Side chain choices for a minibinder against a HicB-like antitoxin

This site asks a binder to cover nonpolar surface and exposed backbone while also accommodating nearby charges of both signs. It belongs to a HicB-like antitoxin domain-containing protein from Lactobacillaceae, and the sequence shown may be just one domain of it.

Target sequence: MSKDEVFYPAIFHHQEDGAFTVKVPDLKGAVTYGNDMMTAFHSAQDVIGGYLFSEKHYPEPTDVAEIPLVPGDQLVIVPLDLNEYRSREQQTKKVKVTVTIPEGLRDEARERHIVLSHVLTEGLRRELAND

Starting minibinder, 69 residues: SEEEVIRVKKVLKFLANKNGYSTEEARDVIEELGEKKLEELARQVLGKSFREAADYLEDLFLETMKKLQ

Predicted structure:
């Protein structure tokens, strides 16, 4: 019925390499990062959405005037439409795919803690984008 | 740290709900893994975004859920 839209203040801390770390004070443990401001903003939306994905009740946002900041911090009010977020996340289904690969590659991937499904997914996304 | 483990638990809860499992089933996975494993997972996803951590942990989550069935 109503739009399920939330707003949370997030602390973006600028790193020397141009990246940002992001903390959402109202959501315990909600930390993330991005390689630039645009990526960090989207990552902030993702962490808020992920933390609230299954919740019926949301923490009240802290008054921005009460949030202490240090040099290097930027306070950004991050909006998120939770209904849109949930809808988008539920459109992605995972399926099992059986593949065979050389035994030596499997053993090396296991030793290096390489997740085969992640490599396959990334490779397919790249190949499909080459249209 | 305690916050890093909280983050992992939130990622697992997210994964459960995204894949159509209940909150109680998410709790079962967390209990099956145990606090020591959760601390190890927290270290493994340190420096990853929420999305990246979810992607990293999804296969383990699904494998653990399958074991519980």
């Amino acid at each position: 019925m109503s739009k399920d839209e939330v707003f949370y203040p997030a602390i973006f801390h600028h790193q020397e390499d141009g990246a940002f770390t992001v903390k959402v004070p109202d959501l315990k443990g909600a930390v993330t990062y991005g390689n630039d401001m645009m990526t960090a903003f989207h990552s902030a939306q993702d962490v808020i959405g992920g933390y609230l994905f299954s919740e019926k009740h949301y923490p009240e946002p802290t008054d921005v005037a009460e949030i202490p900041l240090v040099p290097g911090d930027q306070l950004v009010i991050v909006p998120l439409d939770l209904n849109e977020y949930r809808s988008r996340e539920q459109q992605t289904k995972k399926v099992k795919v059986t593949v065979t690969i050389p035994e030596g590659l499997r053993d090396e991937a296991r030793e290096r803690h390489i997740v085969l499904s992640h490599v396959l997914t990334e490779g397919l996304r790249r190949e499909l984008a080459n249209d | 740290s305690e916050e890093e483990v909280i983050r992992v638990k939130k990622v697992l809860k997210f994964l459960a709900n995204k894949n159509g499992y209940s909150t109680e089933e998410a709790r079962d996975v967390i209990e099956e893994l145990g606090e020591k494993k959760l601390e190890e997972l927290a270290r493994q996803v340190l420096g990853k975004s929420f999305r990246e951590a979810a992607d990293y942990l999804e296969d383990l989550f699904l494998e653990t859920m399958k074991k519980l069935q």

All structures and changes in binding described here came from computation, with nothing measured at the bench.

In the starting model, the binder met the target through helices 1 and 4. Its Phe14 and Phe50 lay against the target helix around Gly50, while its Lys13, Lys18 and Arg51 paired with acidic target residues. Each trial was built on and compared with the baseline, meaning the best design up to that point.

Trial 1. F14M, in helix 1, was predicted to impair binding. The binder's Phe14 had rested against target Gly50, Phe53 and Glu89, and the methionine variant could not be placed reliably. Glycine leaves a helix surface open for a flat ring to cover, which a flexible methionine probably does less well.

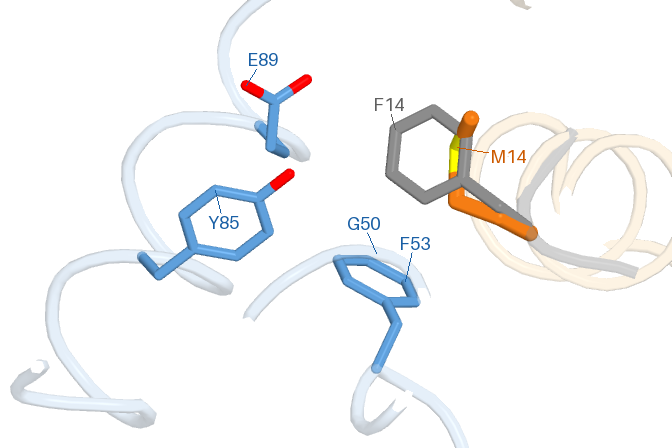
F14M overlaid on the baseline pose near target Gly50, Phe53, Tyr85 and Glu89, with the old side chain gray, the new one orange and target residues blue. Throughout, dashed lines are the polar contacts of just the one model drawn; a bond that most other predictions lack is treated as absent in the text.

Trial 2. With E2W, K10Y, K13H and E58Y together, predicted binding was weaker. In helix 1, Glu2 had grazed target Lys28, Lys10 had lain against target Tyr51, and Lys13 had paired with target Glu55. In helix 4, Glu58 had paired with target Lys94. Giving up those salt bridges is a plausible cost, but the variant had no dependable pose and no single mutation can be blamed.

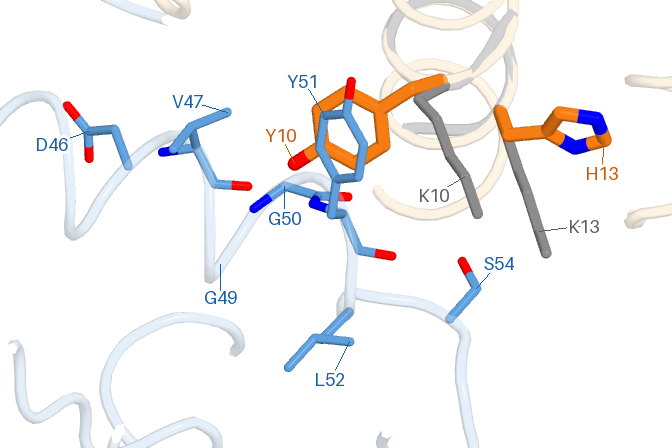
K10Y and K13H overlaid on the baseline pose, with target residues including Val47, Gly50, Tyr51 and Ser54.

Trial 3. Y56T, in helix 4, made the modelled interaction weaker. The tyrosine had only brushed target His118, and the variant's placement was uncertain, so contacts explain little. Threonine branches close to the backbone and may have suited the helix poorly.

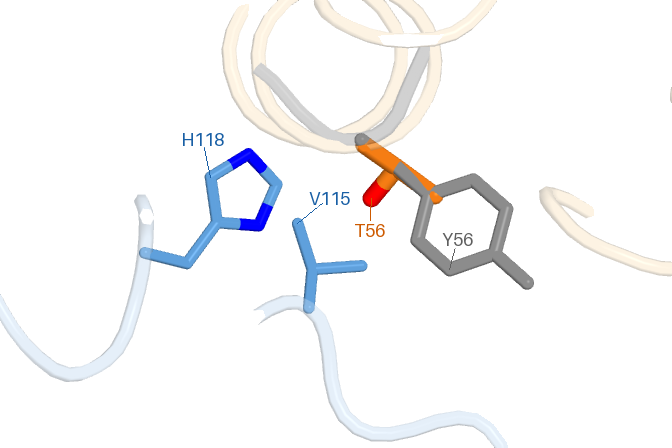
Y56T overlaid on the baseline pose beside target Val115 and His118.

Trial 4. N17H, in helix 1, was predicted to improve binding greatly. Asparagine had sat against target Phe53 and Ser54 and hydrogen bonded to the serine. Histidine kept both neighbors without that bond, suggesting that its ring fitted the patch better. Elsewhere, binder Glu3 and Lys18 gained packing against target Lys28 and Glu89, respectively, and binder Phe50 gained a backbone hydrogen bond with target Thr32. This variant became the baseline.

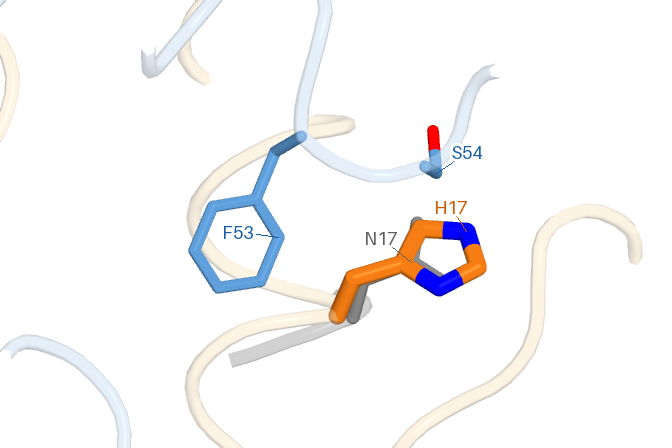
N17H with target Phe53 and Ser54.

Trial 5. G47S, in the loop before helix 4, was predicted to destabilize the complex severely. The glycine had made only glancing contact with target Tyr33, and no reliable arrangement emerged with serine. The loop may need a backbone conformation that glycine adopts easily, or it may lack room for a side chain.

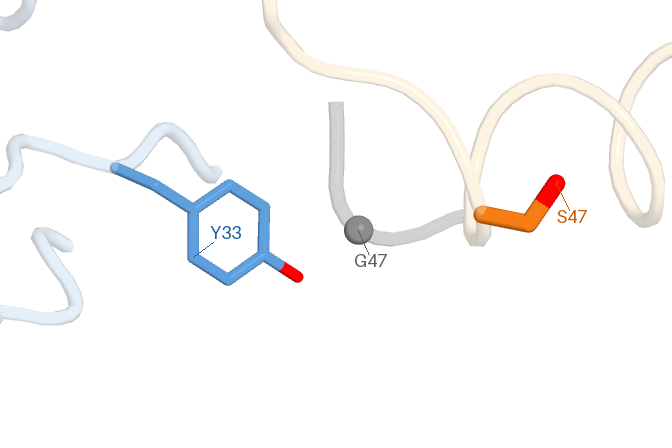
G47S overlaid on the baseline pose next to target Tyr33.

Trial 6. After K13R, in helix 1, predicted binding was stronger. Arginine preserved the lysine's salt bridge to target Glu55 and added a hydrogen bond to target Ser54. Its broad guanidinium group can engage adjacent partners at once, which may account for the gain. The mutation was carried forward.

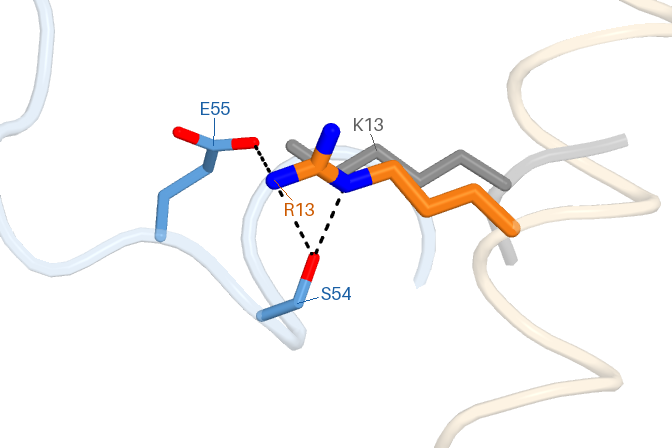
K13R with target Ser54 and Glu55.

Trial 7. H17A made the modelled interaction much weaker. In the baseline, His17 lay against target Phe53 and Ser54 and made a backbone hydrogen bond with target Gln90. The variant bound in a different pose, with Ala17 against target Val64 and Ile77. A methyl group was probably too small to hold the patch that both asparagine and histidine had reached.

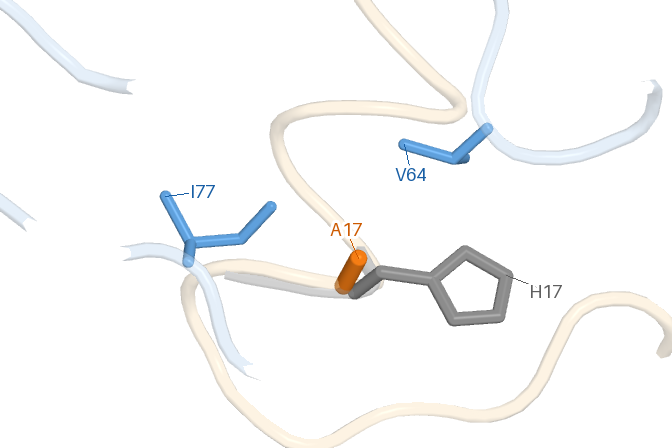
H17A with target Val64 and Ile77, the baseline binder overlaid on the variant's pose.

Trial 8. F14S was predicted to impair binding badly. It removed the ring that covered target Gly50, Phe53 and Glu89, leaving no trustworthy model of the complex. Since both nonpolar methionine and small, polar serine fell short, this position seems to depend on aromatic shape as well as hydrophobicity.

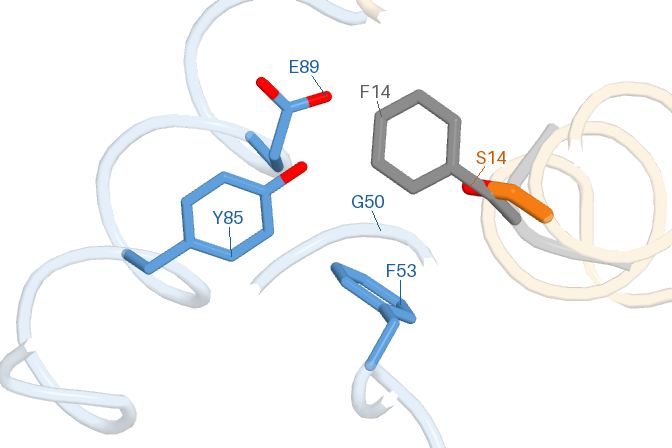
F14S with target Gly50, Phe53, Tyr85 and Glu89.

Trial 9. R7F, R13K, L46K and S49T were together predicted to stabilize the complex. In helix 1, Phe7 exchanged arginine's hydrogen bond to the target Val31 backbone for light contact with target Gly29, Val31, Val47 and Tyr51. The restored Lys13 kept the salt bridge to target Glu55 but lost the bond to Ser54. In the binder's loop, position 46 had no lasting contact before or after, while Thr49 settled against target Tyr33, which serine had only skimmed along with Thr32 and Ser43. Binder Phe50 lost its backbone bond with target Thr32. Added nonpolar contact may have outweighed the lost hydrogen bonds, though this trial cannot divide the credit. All four mutations entered the baseline.

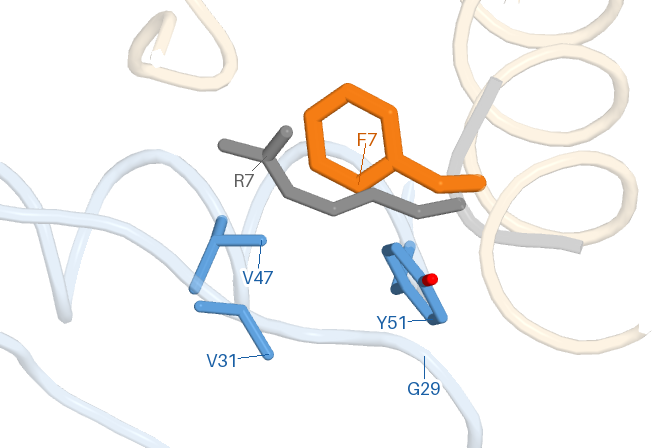
R7F with target Gly29, Val31, Val47 and Tyr51.

Trial 10. Q44E, in helix 3, left predicted binding about the same. Neither side chain engaged the target consistently, so the added negative charge presumably had little to act on. The baseline kept Gln44.

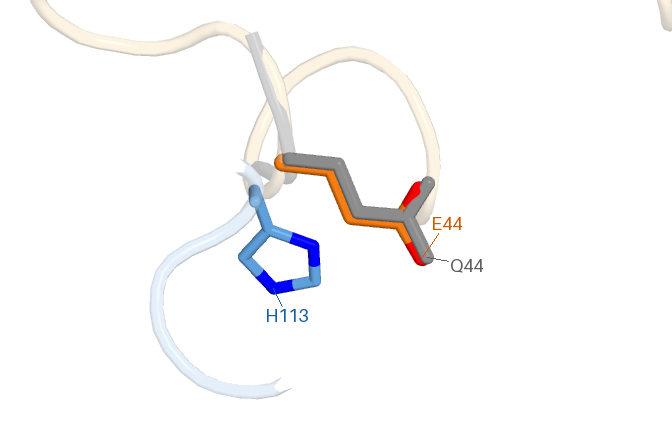
Q44E with target His113.

Trial 11. With F50W, in helix 4, the modelled interaction was essentially unchanged. Tryptophan retained phenylalanine's packing against target Val47, Gly50 and Tyr51, reached Asp46, and made a backbone hydrogen bond with Thr32. Binder Glu58 also gained packing against target Lys94. The larger ring apparently fitted, but the extra contacts brought no clear benefit, and Phe50 stayed.

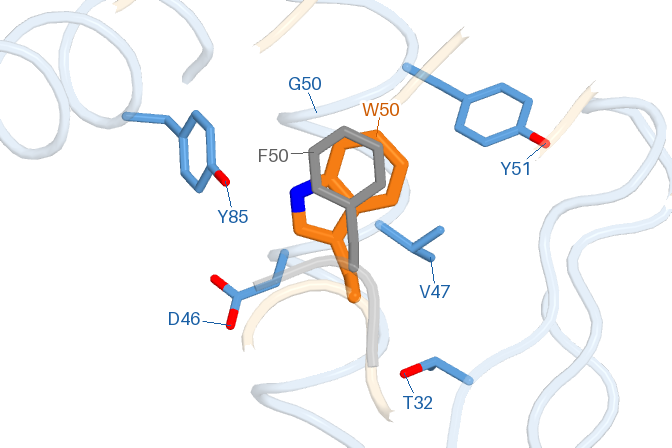
F50W with target Thr32, Asp46, Val47, Gly50, Tyr51 and Tyr85.

Trial 12. F7K made predicted binding far weaker. Like the original arginine, lysine hydrogen bonded to the target Val31 backbone, and binder Phe50 gained contact with target Asp46. Neither change made up for losing the ring's light coverage of target Gly29, Val31, Val47 and Tyr51. This largely nonpolar patch probably accommodates a ring more readily than a charge.

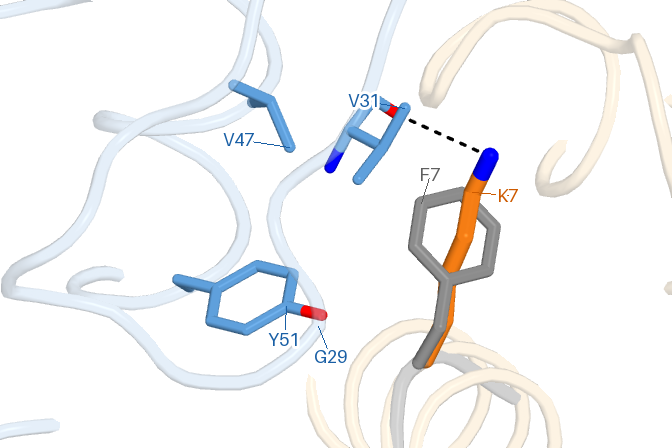
F7K with target Gly29, Val31, Val47 and Tyr51.

Trial 13. E58D, in helix 4, was predicted neither to improve nor to impair binding appreciably. Glutamate had formed a salt bridge with target Lys94, which the shorter aspartate scarcely reached. That pairing may be worth little, as is common when water competes for both charges. Glu58 was retained.

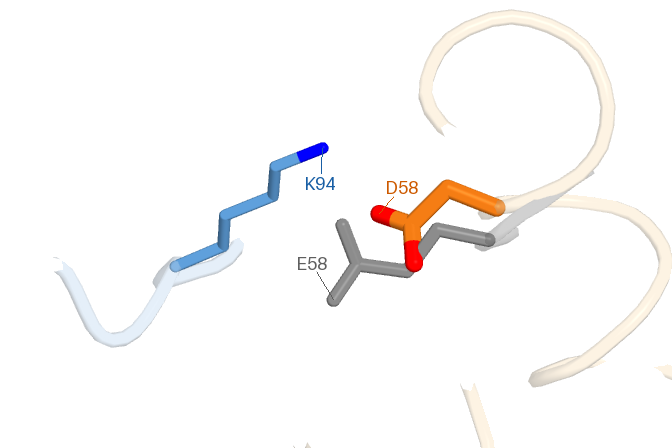
E58D with target Lys94.

Trial 14. F7I was predicted to destabilize the complex markedly. Isoleucine still grazed target Gly29, Val31 and Tyr51 but no longer reached Val47, and binder Glu3 lost its packing against target Lys28. Taken with the lysine result, this suggests that phenylalanine's reach and flat shape mattered, beyond simply being nonpolar.

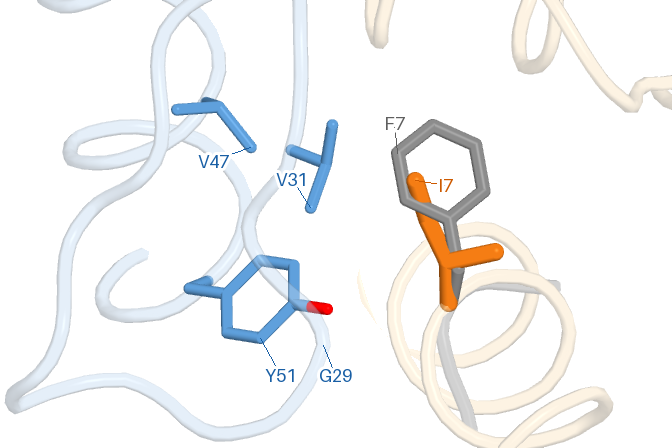
F7I with target Gly29, Val31, Val47 and Tyr51.

Trial 15. Y56H made little difference to predicted binding. In this baseline Tyr56 leaned on target Val115, whereas histidine made no persistent contact. That packing therefore looked dispensable, consistent with the idea that threonine's earlier cost arose within the binder's helix. Tyr56 remained.

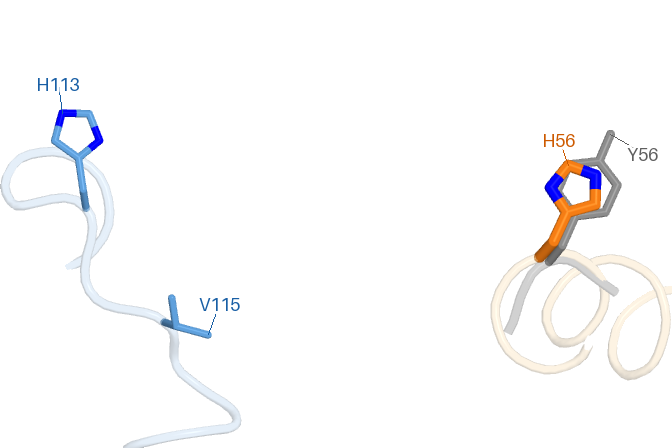
Y56H with target His113 and Val115.

Trial 16. With E3D, in helix 1, the modelled interaction held about level. Aspartate kept glutamate's contacts with target Lys28 and Gly29 and added a salt bridge to the lysine. Its lower helix propensity may have offset any gain, and the baseline kept Glu3.

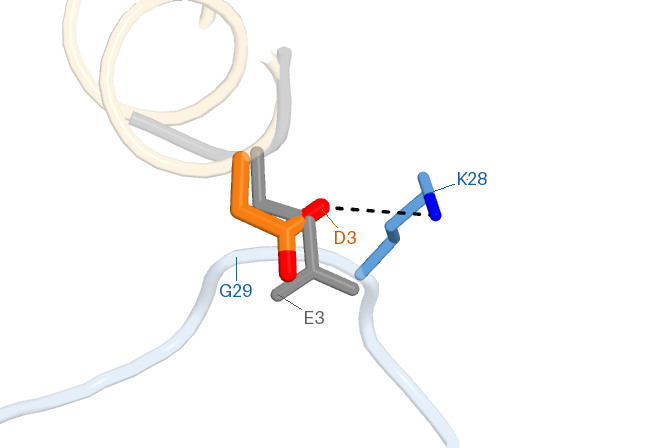
E3D with target Lys28 and Gly29.

The best design overall came from trial 9, and its predicted binding was far stronger than that of the start. It carried R7F, N17H, L46K and S49T, with position 13 back at lysine.

Final sequence: SEEEVIFVKKVLKFLAHKNGYSTEEARDVIEELGEKKLEELARQVKGKTFREAADYLEDLFLETMKKLQ

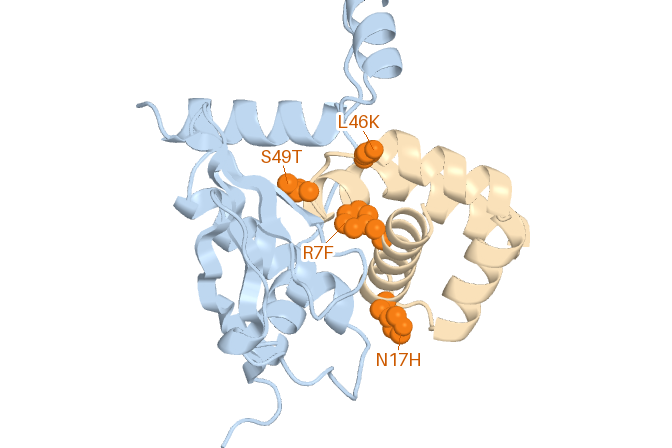
The whole final complex, with the target pale blue, the binder pale orange and side chains that differ from the start as orange spheres.

Against this target, the predictions favor a binder with rings along helix 1: phenylalanine at 7 near target Val31, Val47 and Tyr51, phenylalanine at 14 over target Gly50 and Phe53, and histidine at 17 against target Phe53 and Ser54. Helix 4 adds a ring at 50, where phenylalanine and tryptophan served about equally. In the preceding loop, glycine is favored at 47, and threonine at 49 fitted against target Tyr33, although it was never tested alone.

Around this core, the final model paired binder Lys13 with target Glu55, Lys18 with target Glu89, and Arg51 with target Asp46 and Glu89. Of these, only position 13 was varied, and arginine did better there as a single change. Binder positions 3, 44 and 58 tolerated conservative swaps. The predictions argue against replacing the helix 1 rings with small, flexible, branched or charged side chains, and against serine at 47 or threonine at 56. They also give no reason to trade a well-fitted ring for an extra hydrogen bond.